A helical minibinder against an ATP-dependent zinc protease from Rhodospirillales

The surface covered by the binder is a patch of beta strands and adjoining loops on an ATP-dependent zinc protease from Rhodospirillales. It presents leucine, valine, phenylalanine and histidine side chains, together with several negatively charged aspartates. The binder is a chain of 63 residues with three helices.

Target sequence: MTEKQALIGWREWLSLPALGIERIKAKTDTGARTSALHAMNISPFDHEGALWVAFEVAPHSGGVRDRARIQCRAPVRDHRPVKSSSGHAQDRFVITTPVVLGARHFEIELTLTNRAEMGFEMLFGRTALRAGRFLVHPSRSFLLSPRQGR

Starting binder sequence: NEERERRRRLTDAFLRLYFELKREAKAKGADKEDMKLILRILRANMHKVSLEEFRRMVEEALQ

A model of the two together, with the target as the first chain:
Amino acid sequence: MTEKQALIGWREWLSLPALGIERIKAKTDTGARTSALHAMNISPFDHEGALWVAFEVAPHSGGVRDRARIQCRAPVRDHRPVKSSSGHAQDRFVITTPVVLGARHFEIELTLTNRAEMGFEMLFGRTALRAGRFLVHPSRSFLLSPRQGR
Amino acid sequence: NEERERRRRLTDAFLRLYFELKREAKAKGADKEDMKLILRILRANMHKVSLEEFRRMVEEALQ
């Protein structure tokens, strides 16, 4: 049985529970294959014979001036070039992490970038849209996250 | 500055090759101890040998 696709807004609130991020605003980006997370102090380290990455995220909290800084660690899935919207390619660490959006739980690949897009610390790319089985409404917001809107 | 950018590009190239080598090794049945060995070789040799020599060292160590 094929699971139904869900309609989401062009932006949504979601959680990244393995990273300890309860609430982050993401912009959908069908122009990007892989999702991106704005992170600071990105630093690789060895853990139990595997490469890990430590980083810091300060998610937008919807009108609060003080943003919490969240210390994150994850195993590195890959390190590869990723083009920005300007066309300039930079190698980025790639992690895999679970996402919770509405009632849906799924895993995505997530690139780490030190560049933010205004108002959004996370871009939700095509592979994430497919993993969650979403269709994007171009003029609606927070369709699966309506109580978290702003 | 150009020297810092050049060193960063070289670090990126080593990391890219490291993950490529892990995928190749996994496809050939490498276990967790083999994966630890690849990381150890990377840490000992990054910026000290050529990318070609790093690949050779890993391939020889896993024979």
């Amino acid at each position: 049985m094929t699971e139904k696709q869900a309609l989401i807004g062009w932006r949504e609130w979601l959680s990244l529970p393995a990273l300890g991020i309860e609430r982050i605003k993401a912009k959908t980006d069908t122009g990007a294959r892989t999702s991106a997370l704005h992170a600071m102090n990105i630093s690789p380290f060895d853990h139990e014979g595997a490469l890990w990455v430590a980083f810091e995220v300060a998610p937008h909290s919807g009108g609060v001036r003080d943003r919490a800084r969240i210390q994150c660690r994850a195993p590195v899935r890959d390190h590869r070039p990723v083009k920005s919207s300007s066309g300039h390619a930079q190698d980025r660490f790639v992690i895999t992490t679970p996402v919770v959006l509405g009632a849906r739980h799924f895993e995505i690949e997530l690139t780490l970038t030190n560049r933010a897009e205004m108002g959004f610390e996370m871009l939700f790319g095509r592979t994430a849209l497919r993993a969650g089985r979403f269709l994007v409404h171009p003029s609606r917001s927070f369709l699966l996250s309506p109580r978290q809107g702003r | 500055n150009e020297e810092r950018e050049r060193r960063r590009r070289l670090t990126d190239a080593f990391l890219r090759l490291y993950f490529e080598l892990k995928r190749e090794a996994k496809a050939k049945g490498a276990d967790k101890e083999d994966m630890k060995l690849i990381l150890r070789i990377l840490r000992a040799n990054m910026h000290k040998v050529s990318l070609e020599e790093f690949r050779r060292m890993v391939e020889e160590a896993l024979q």

At the outset, the binder's first helix lies against target residues Val76 to His79 and reaches Leu51, Pro81, Asp91 and Phe93. Its second helix meets target Asp46 and the loop at Gly49 and Ala50. All structures and binding outcomes described here are computed predictions, not measurements. Each candidate carries one or more substitutions in the working design, meaning the best binder so far, and is compared with it.

1. The first candidate carries Asp12Tyr, in the first helix. The original aspartate forms a hydrogen bond with target His79 and rests against target Asp91, despite their like charges. The calculation strongly disfavors the substitution and finds no reliable placement for the binder. The lost hydrogen bond or the bulk of the ring may outweigh any relief from charge repulsion.

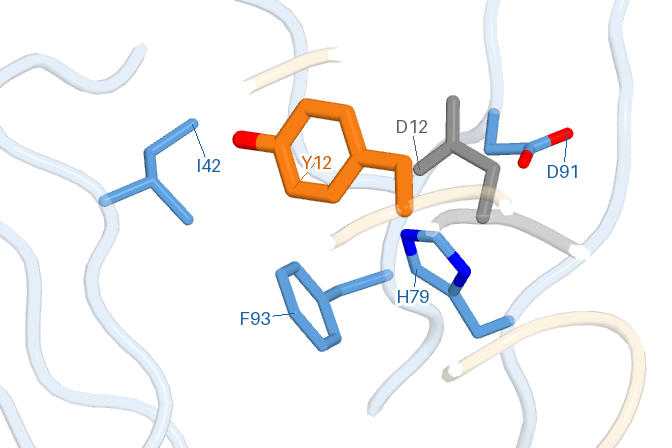
Asp12Tyr, with the old side chain in gray, the new one in orange, and target Ile42, His79, Asp91 and Phe93 in blue. These views use one predicted model apiece and draw its polar contacts as dashes; only those that persist from model to model count as bonds in the text.

2. Phe19Leu replaces a first-helix ring that lies against target Leu51, Val76, Arg77, Asp78 and His79. This candidate is heavily disfavored, and its position on the target is uncertain. Leucine is also hydrophobic, but it probably cannot cover the strand as a broad, flat ring does.

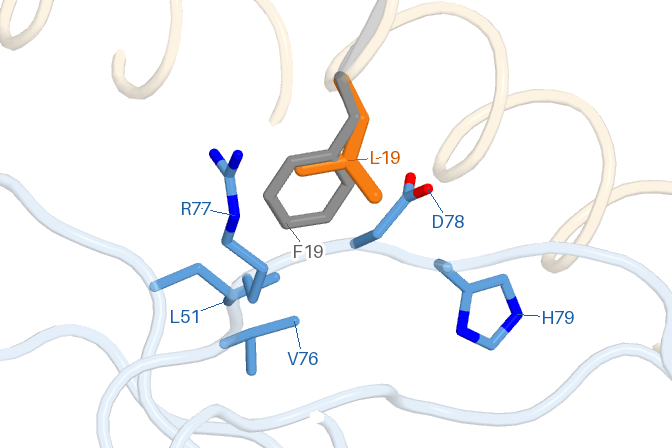
Phe19Leu, laid onto the earlier design's pose, beside target Leu51, Val76, Arg77, Asp78 and His79.

3. Lys36Glu and Arg43Tyr come together in the second helix, where the lysine touches target Gly49 and the arginine forms a salt bridge with target Asp46. The calculation has no real preference, so the starting design stays. Glu36 still meets Gly49, while binder Tyr43 and Leu39 both gain contact with target Leu51. The added nonpolar packing may compensate for the missing salt bridge.

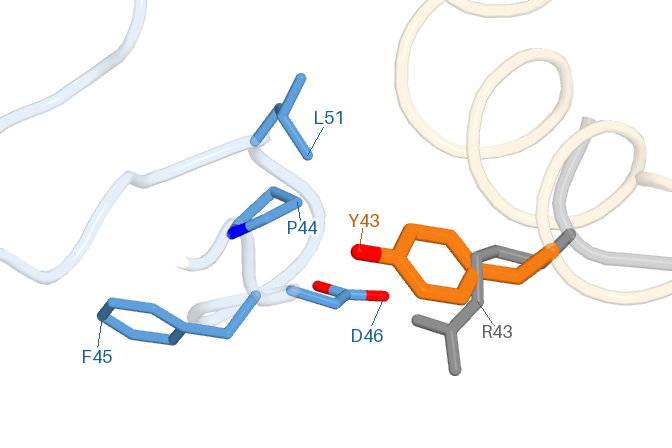
Arg43Tyr near target Pro44, Phe45, Asp46 and Leu51.

4. Leu39Phe enlarges a second-helix side chain that sits against target Asp46, Gly49 and Ala50. The candidate is favored by the calculation and becomes the working design. Phe39 keeps those contacts and extends to target Leu51, from which binder Tyr18 largely withdraws. The ring likely fills the space beside the target loop more completely than leucine does.

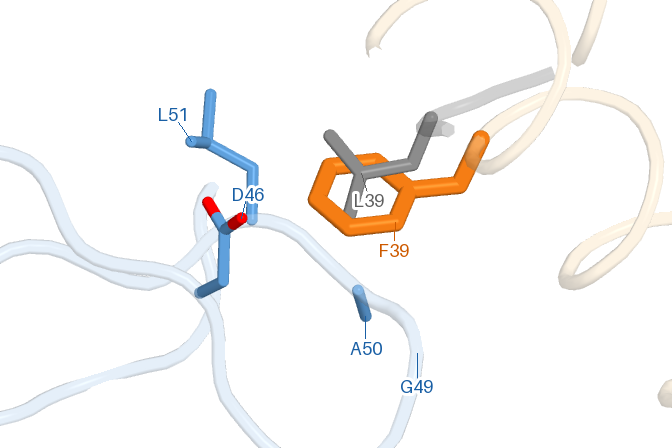
Leu39Phe with target Asp46, Gly49, Ala50 and Leu51.

5. Glu20Lys reverses a charge in the first helix, at a position without lasting contact with the target. The result is essentially unchanged, and the substitution is not kept. Lysine finds no partner either, which suggests that this charge matters little even though it directly follows binder Phe19.

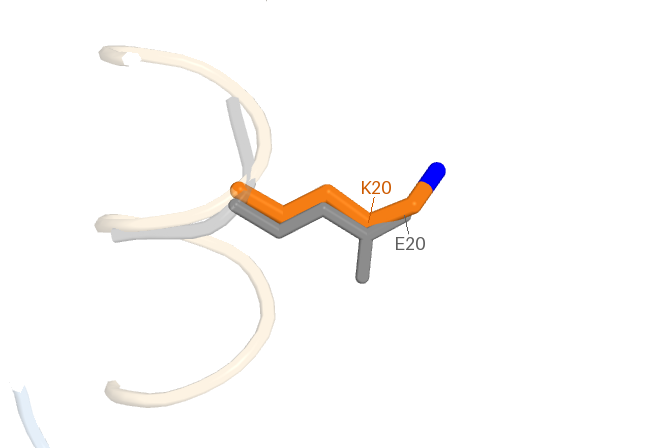
Glu20Lys, with no target residue near enough to draw.

6. The next candidate combines Asp12Thr, at the hydrogen bond to target His79, with Lys36His, at the contact with target Gly49. It is strongly disfavored, and no dependable complex emerges. Threonine branches close to the backbone, suits a helix poorly and may fail to reproduce the hydrogen bond, but its effect cannot be separated from that of the new histidine.

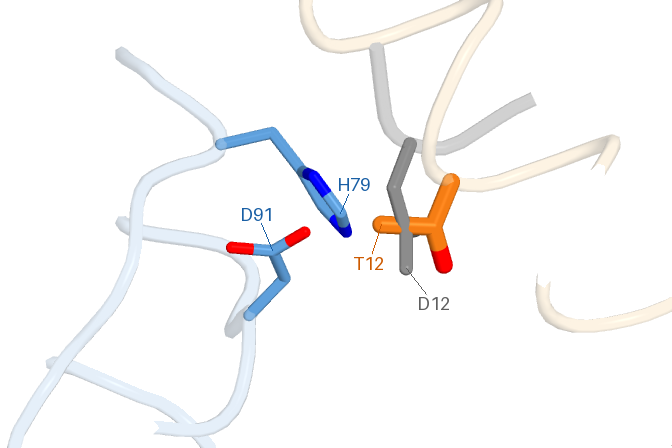
Asp12Thr beside target His79 and Asp91.

7. Leu15Ile and Phe19Tyr alter neighboring turns of the first helix. The leucine lies against target His79 and Phe93, and the phenylalanine spans target Leu51 and Val76 to His79. The calculation disfavors the pair by a wide margin and leaves the binding geometry unresolved. Both substitutions are chemically modest, so the fit may be too close for a shifted methyl branch, an added hydroxyl, or the two together.

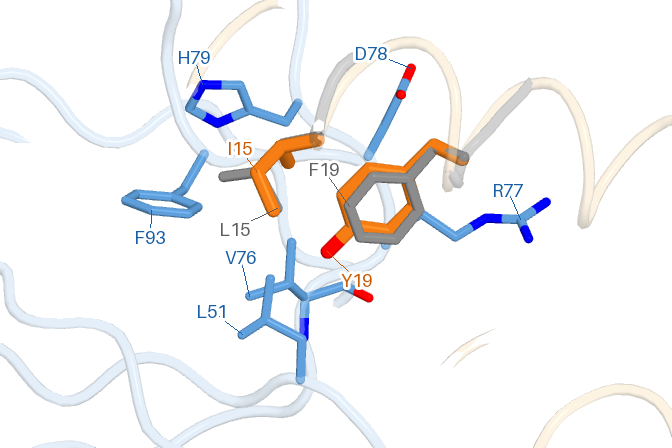
Phe19Tyr and Leu15Ile, laid onto the earlier design's pose, with target Leu51, Val76 to His79 and Phe93.

8. Leu15Asp, Tyr18Leu, Arg23Met and Arg43Lys are made at once. In the working design, Leu15 meets target His79 and Phe93, Tyr18 grazes target Leu51, and Arg23 and Arg43 pair with target Asp78 and Asp46, respectively. The combination is sharply disfavored, with no trustworthy bound arrangement. A charge in a nonpolar contact and the loss of the Asp78 salt bridge are both plausible causes.

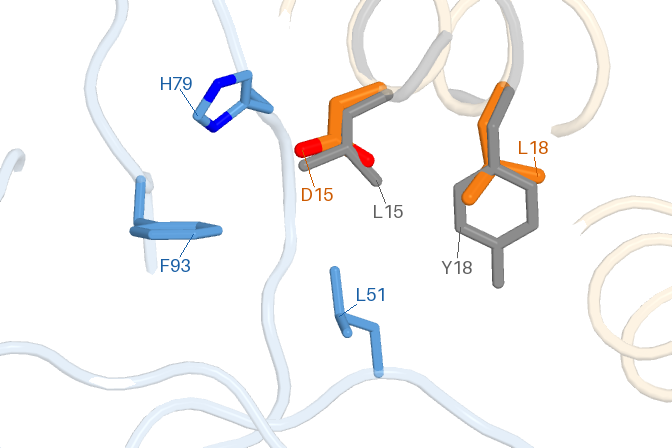
Leu15Asp and Tyr18Leu, laid onto the earlier design's pose, near target Leu51, His79 and Phe93.

9. This candidate carries Leu15Gly, Phe19Pro, Arg23Lys and Arg43Tyr. The leucine and phenylalanine both rest on target His79, while the arginines bridge to target Asp78 and Asp46. It is heavily disfavored by the calculation, which cannot place it with confidence. Glycine and proline remove much of the packing surface and tend to destabilize helices, although the arginine replacements may also contribute.

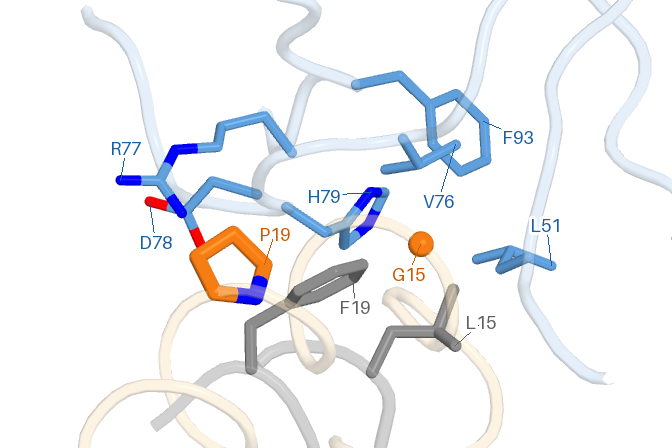
Phe19Pro and Leu15Gly, laid onto the earlier design's pose, with target Leu51, Val76 to His79 and Phe93.

10. Tyr18Phe removes the hydroxyl from a first-helix ring that only brushes target Leu51. Neither favored nor disfavored, it leaves the working design as it is. Phe18 does settle against Leu51, but this extra contact appears to bring little by itself, and the hydroxyl seems dispensable.

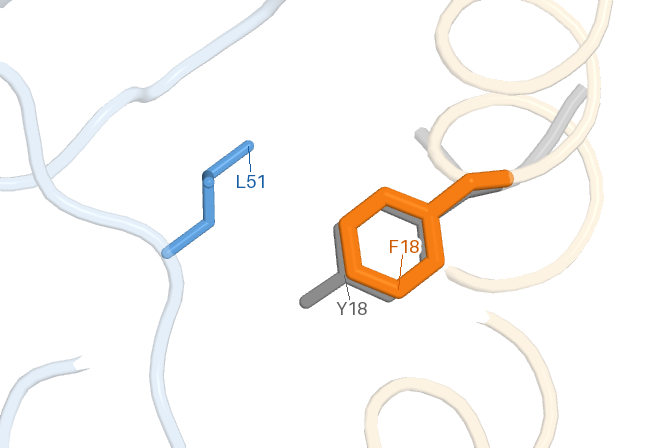
Tyr18Phe beside target Leu51.

11. Arg4Ala, in the first helix, and Asp31Ser, in the loop after it, remove charges that have no regular partner on the target. The calculation favors this candidate, and both substitutions are carried forward. Neither new residue engages the target, so the contacts do not explain the gain. An effect on the binder's own helix or loop is possible.

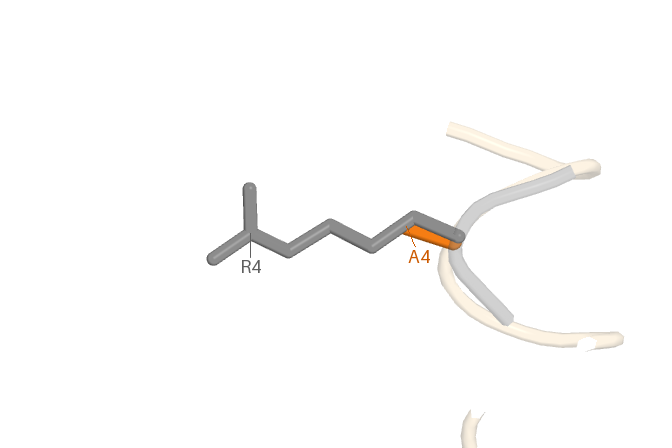
Arg4Ala, with no target residue within drawing range.

12. Leu15Met exchanges the branched side chain against target His79 and Phe93 for a longer, unbranched one. Even alone, the substitution is strongly disfavored, and the modelled complex becomes unreliable. Hydrophobic character therefore seems insufficient here. Leucine's particular shape probably matters, and a more flexible methionine may be harder to hold in place.

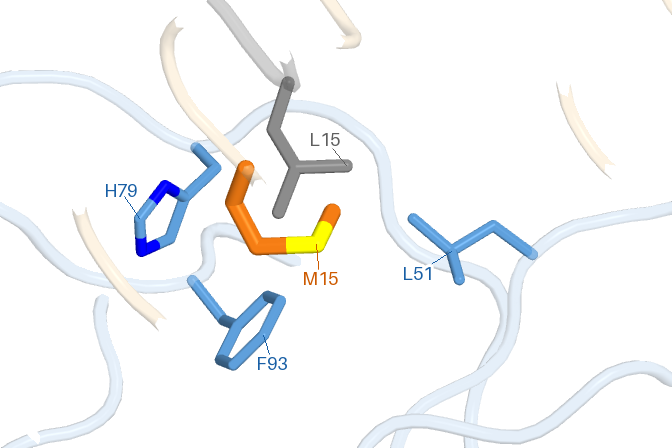
Leu15Met with target Leu51, His79 and Phe93.

13. Leu15Tyr, Arg16Asp, Phe19Met and Phe39Arg involve both contacting helices. Binder Leu15 and Phe19 pack around target His79, Arg16 forms a salt bridge with target Asp91, and Phe39 covers the target loop beside Leu51. The set is disfavored by a large margin and yields no convincing placement. Asp16 would face a like charge and the hydrophobic contacts would all be reshaped, so several causes are possible.

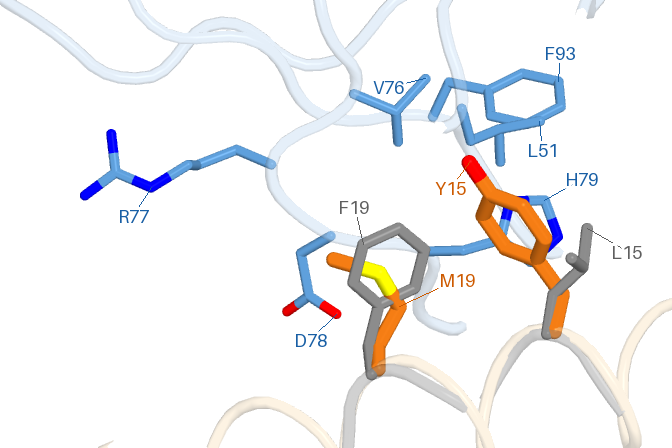
Phe19Met and Leu15Tyr, laid onto the earlier design's pose, with target Leu51, Val76 to His79 and Phe93.

14. Met57Lys lies in the third helix, where methionine makes no persistent contact with the target. It is favored by the calculation and joins the working design. Lysine also stays clear of the interface, leaving no contact to account for the result. A charged side chain may simply suit this part of the binder better.

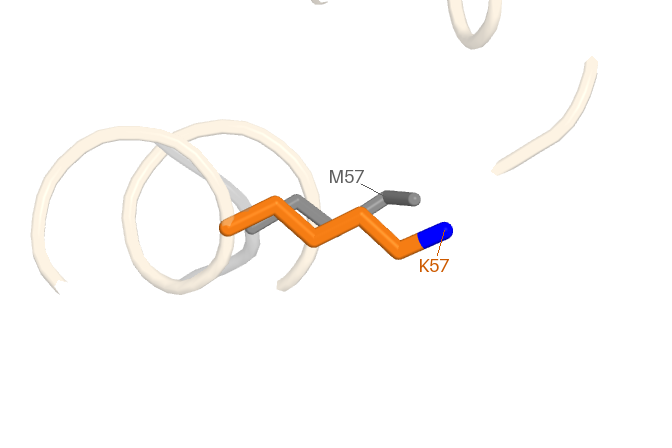
Met57Lys, with no target residue close enough to appear.

15. Lys36Glu is now made alone, reversing the second-helix charge next to target Gly49. The calculation strongly disfavors it. The binder adopts a different pose, in which Glu36 touches target Arg80. Repulsion from the acidic region around target Asp46 and Glu48 is conceivable, yet the same substitution is tolerated alongside Arg43Tyr in candidate 3. Its effect therefore seems to depend on the rest of the binder.

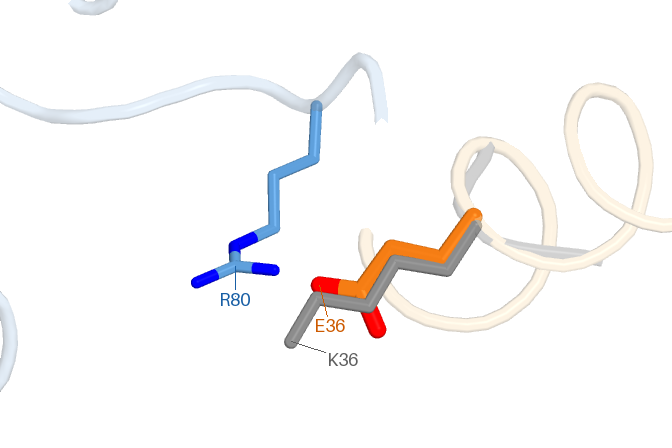
Lys36Glu near target Arg80, with the old binder laid onto the new pose.

16. Asn1Ser, Arg8Gln, Tyr18Phe and Arg43Lys are combined. Binder Asn1 and Arg8 have no sustained target contact, Tyr18 skims target Leu51, and Arg43 both rests on and pairs with target Asp46. The candidate is favored and becomes the working design, with all four substitutions. Phe18 now packs against Leu51, and Lys43 preserves the salt bridge with less packing. Since Tyr18Phe alone is neutral in candidate 10, the gain may come from the other substitutions or from the combination.

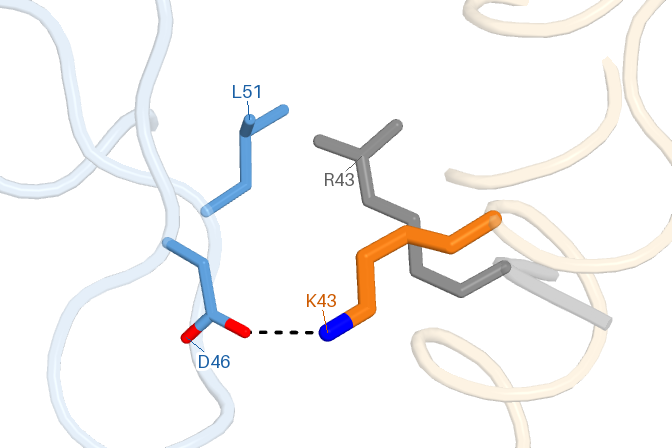
Arg43Lys beside target Asp46 and Leu51.

17. Asp12Glu adds one methylene group to the acid that hydrogen bonds with target His79 and adjoins target Asp91. The longer side chain is heavily disfavored. Glu12 touches both residues and remains near the like charge of Asp91, but the hydrogen bond is gone. This suggests that the exact reach of the carboxylate matters, and that retaining its charge is not enough.

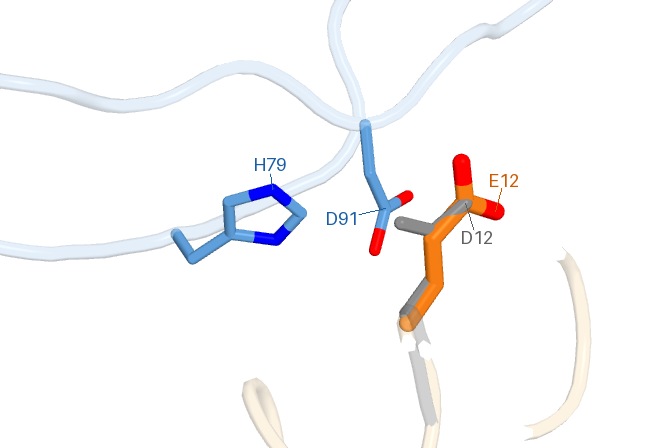
Asp12Glu with target His79 and Asp91.

18. Asp12Met puts an uncharged, flexible side chain in place of the same aspartate, beside target His79 and Asp91. The calculation disfavors it sharply and gives no credible bound position. As with tyrosine, removing the like charge brings no net benefit. Loss of a well-placed hydrogen bond to His79 is the simplest explanation consistent with every replacement tried here.

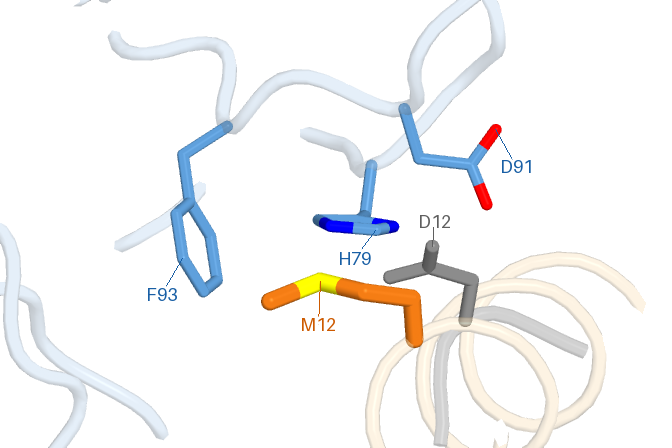
Asp12Met near target His79, Asp91 and Phe93.

The best design overall is candidate 16, which the calculation strongly favors over the start and whose interface is predicted with confidence. It carries Asn1Ser, Arg4Ala, Arg8Gln, Tyr18Phe, Asp31Ser, Leu39Phe, Arg43Lys and Met57Lys.

Final binder sequence: SEEAERRQRLTDAFLRLFFELKREAKAKGASKEDMKLIFRILKANMHKVSLEEFRRKVEEALQ

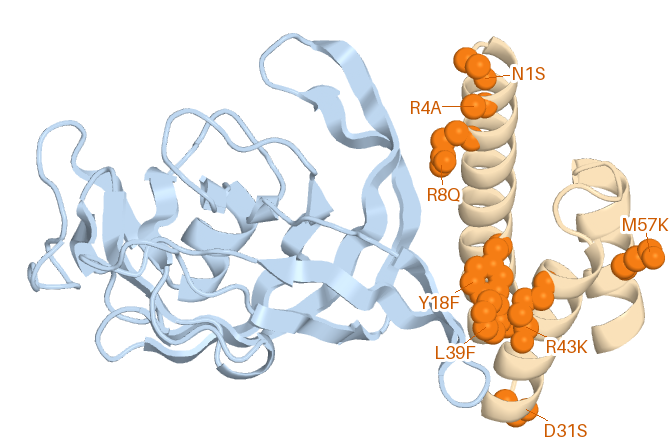
The final complex, with the target in pale blue, the binder in pale orange, and side chains that differ from the start as orange spheres.

Against this target, the predictions favor a closely fitted group of first-helix side chains around target His79. Binder position 12 calls for a short hydrogen-bonding aspartate, position 15 for a leucine that also meets target Phe93, and position 19 for a phenylalanine reaching from target Leu51 along Val76 to His79. In the second helix, phenylalanine is preferred to leucine at position 39, where it covers the target loop and Leu51. Binder position 18 accepts either tyrosine or phenylalanine.

Around this core, the favored designs set positive side chains against the target's aspartates: Arg16 against Asp91, Arg23 against Asp78, and lysine or arginine at position 43 against Asp46. None of these salt bridges is tested in isolation, so their individual worth is uncertain.

The predictions argue against replacing binder Asp12, Leu15 or Phe19, even with close chemical relatives, and against glutamate as a lone substitution at position 36. They leave more freedom away from the interface, where some substitutions are favored for reasons the contacts do not reveal.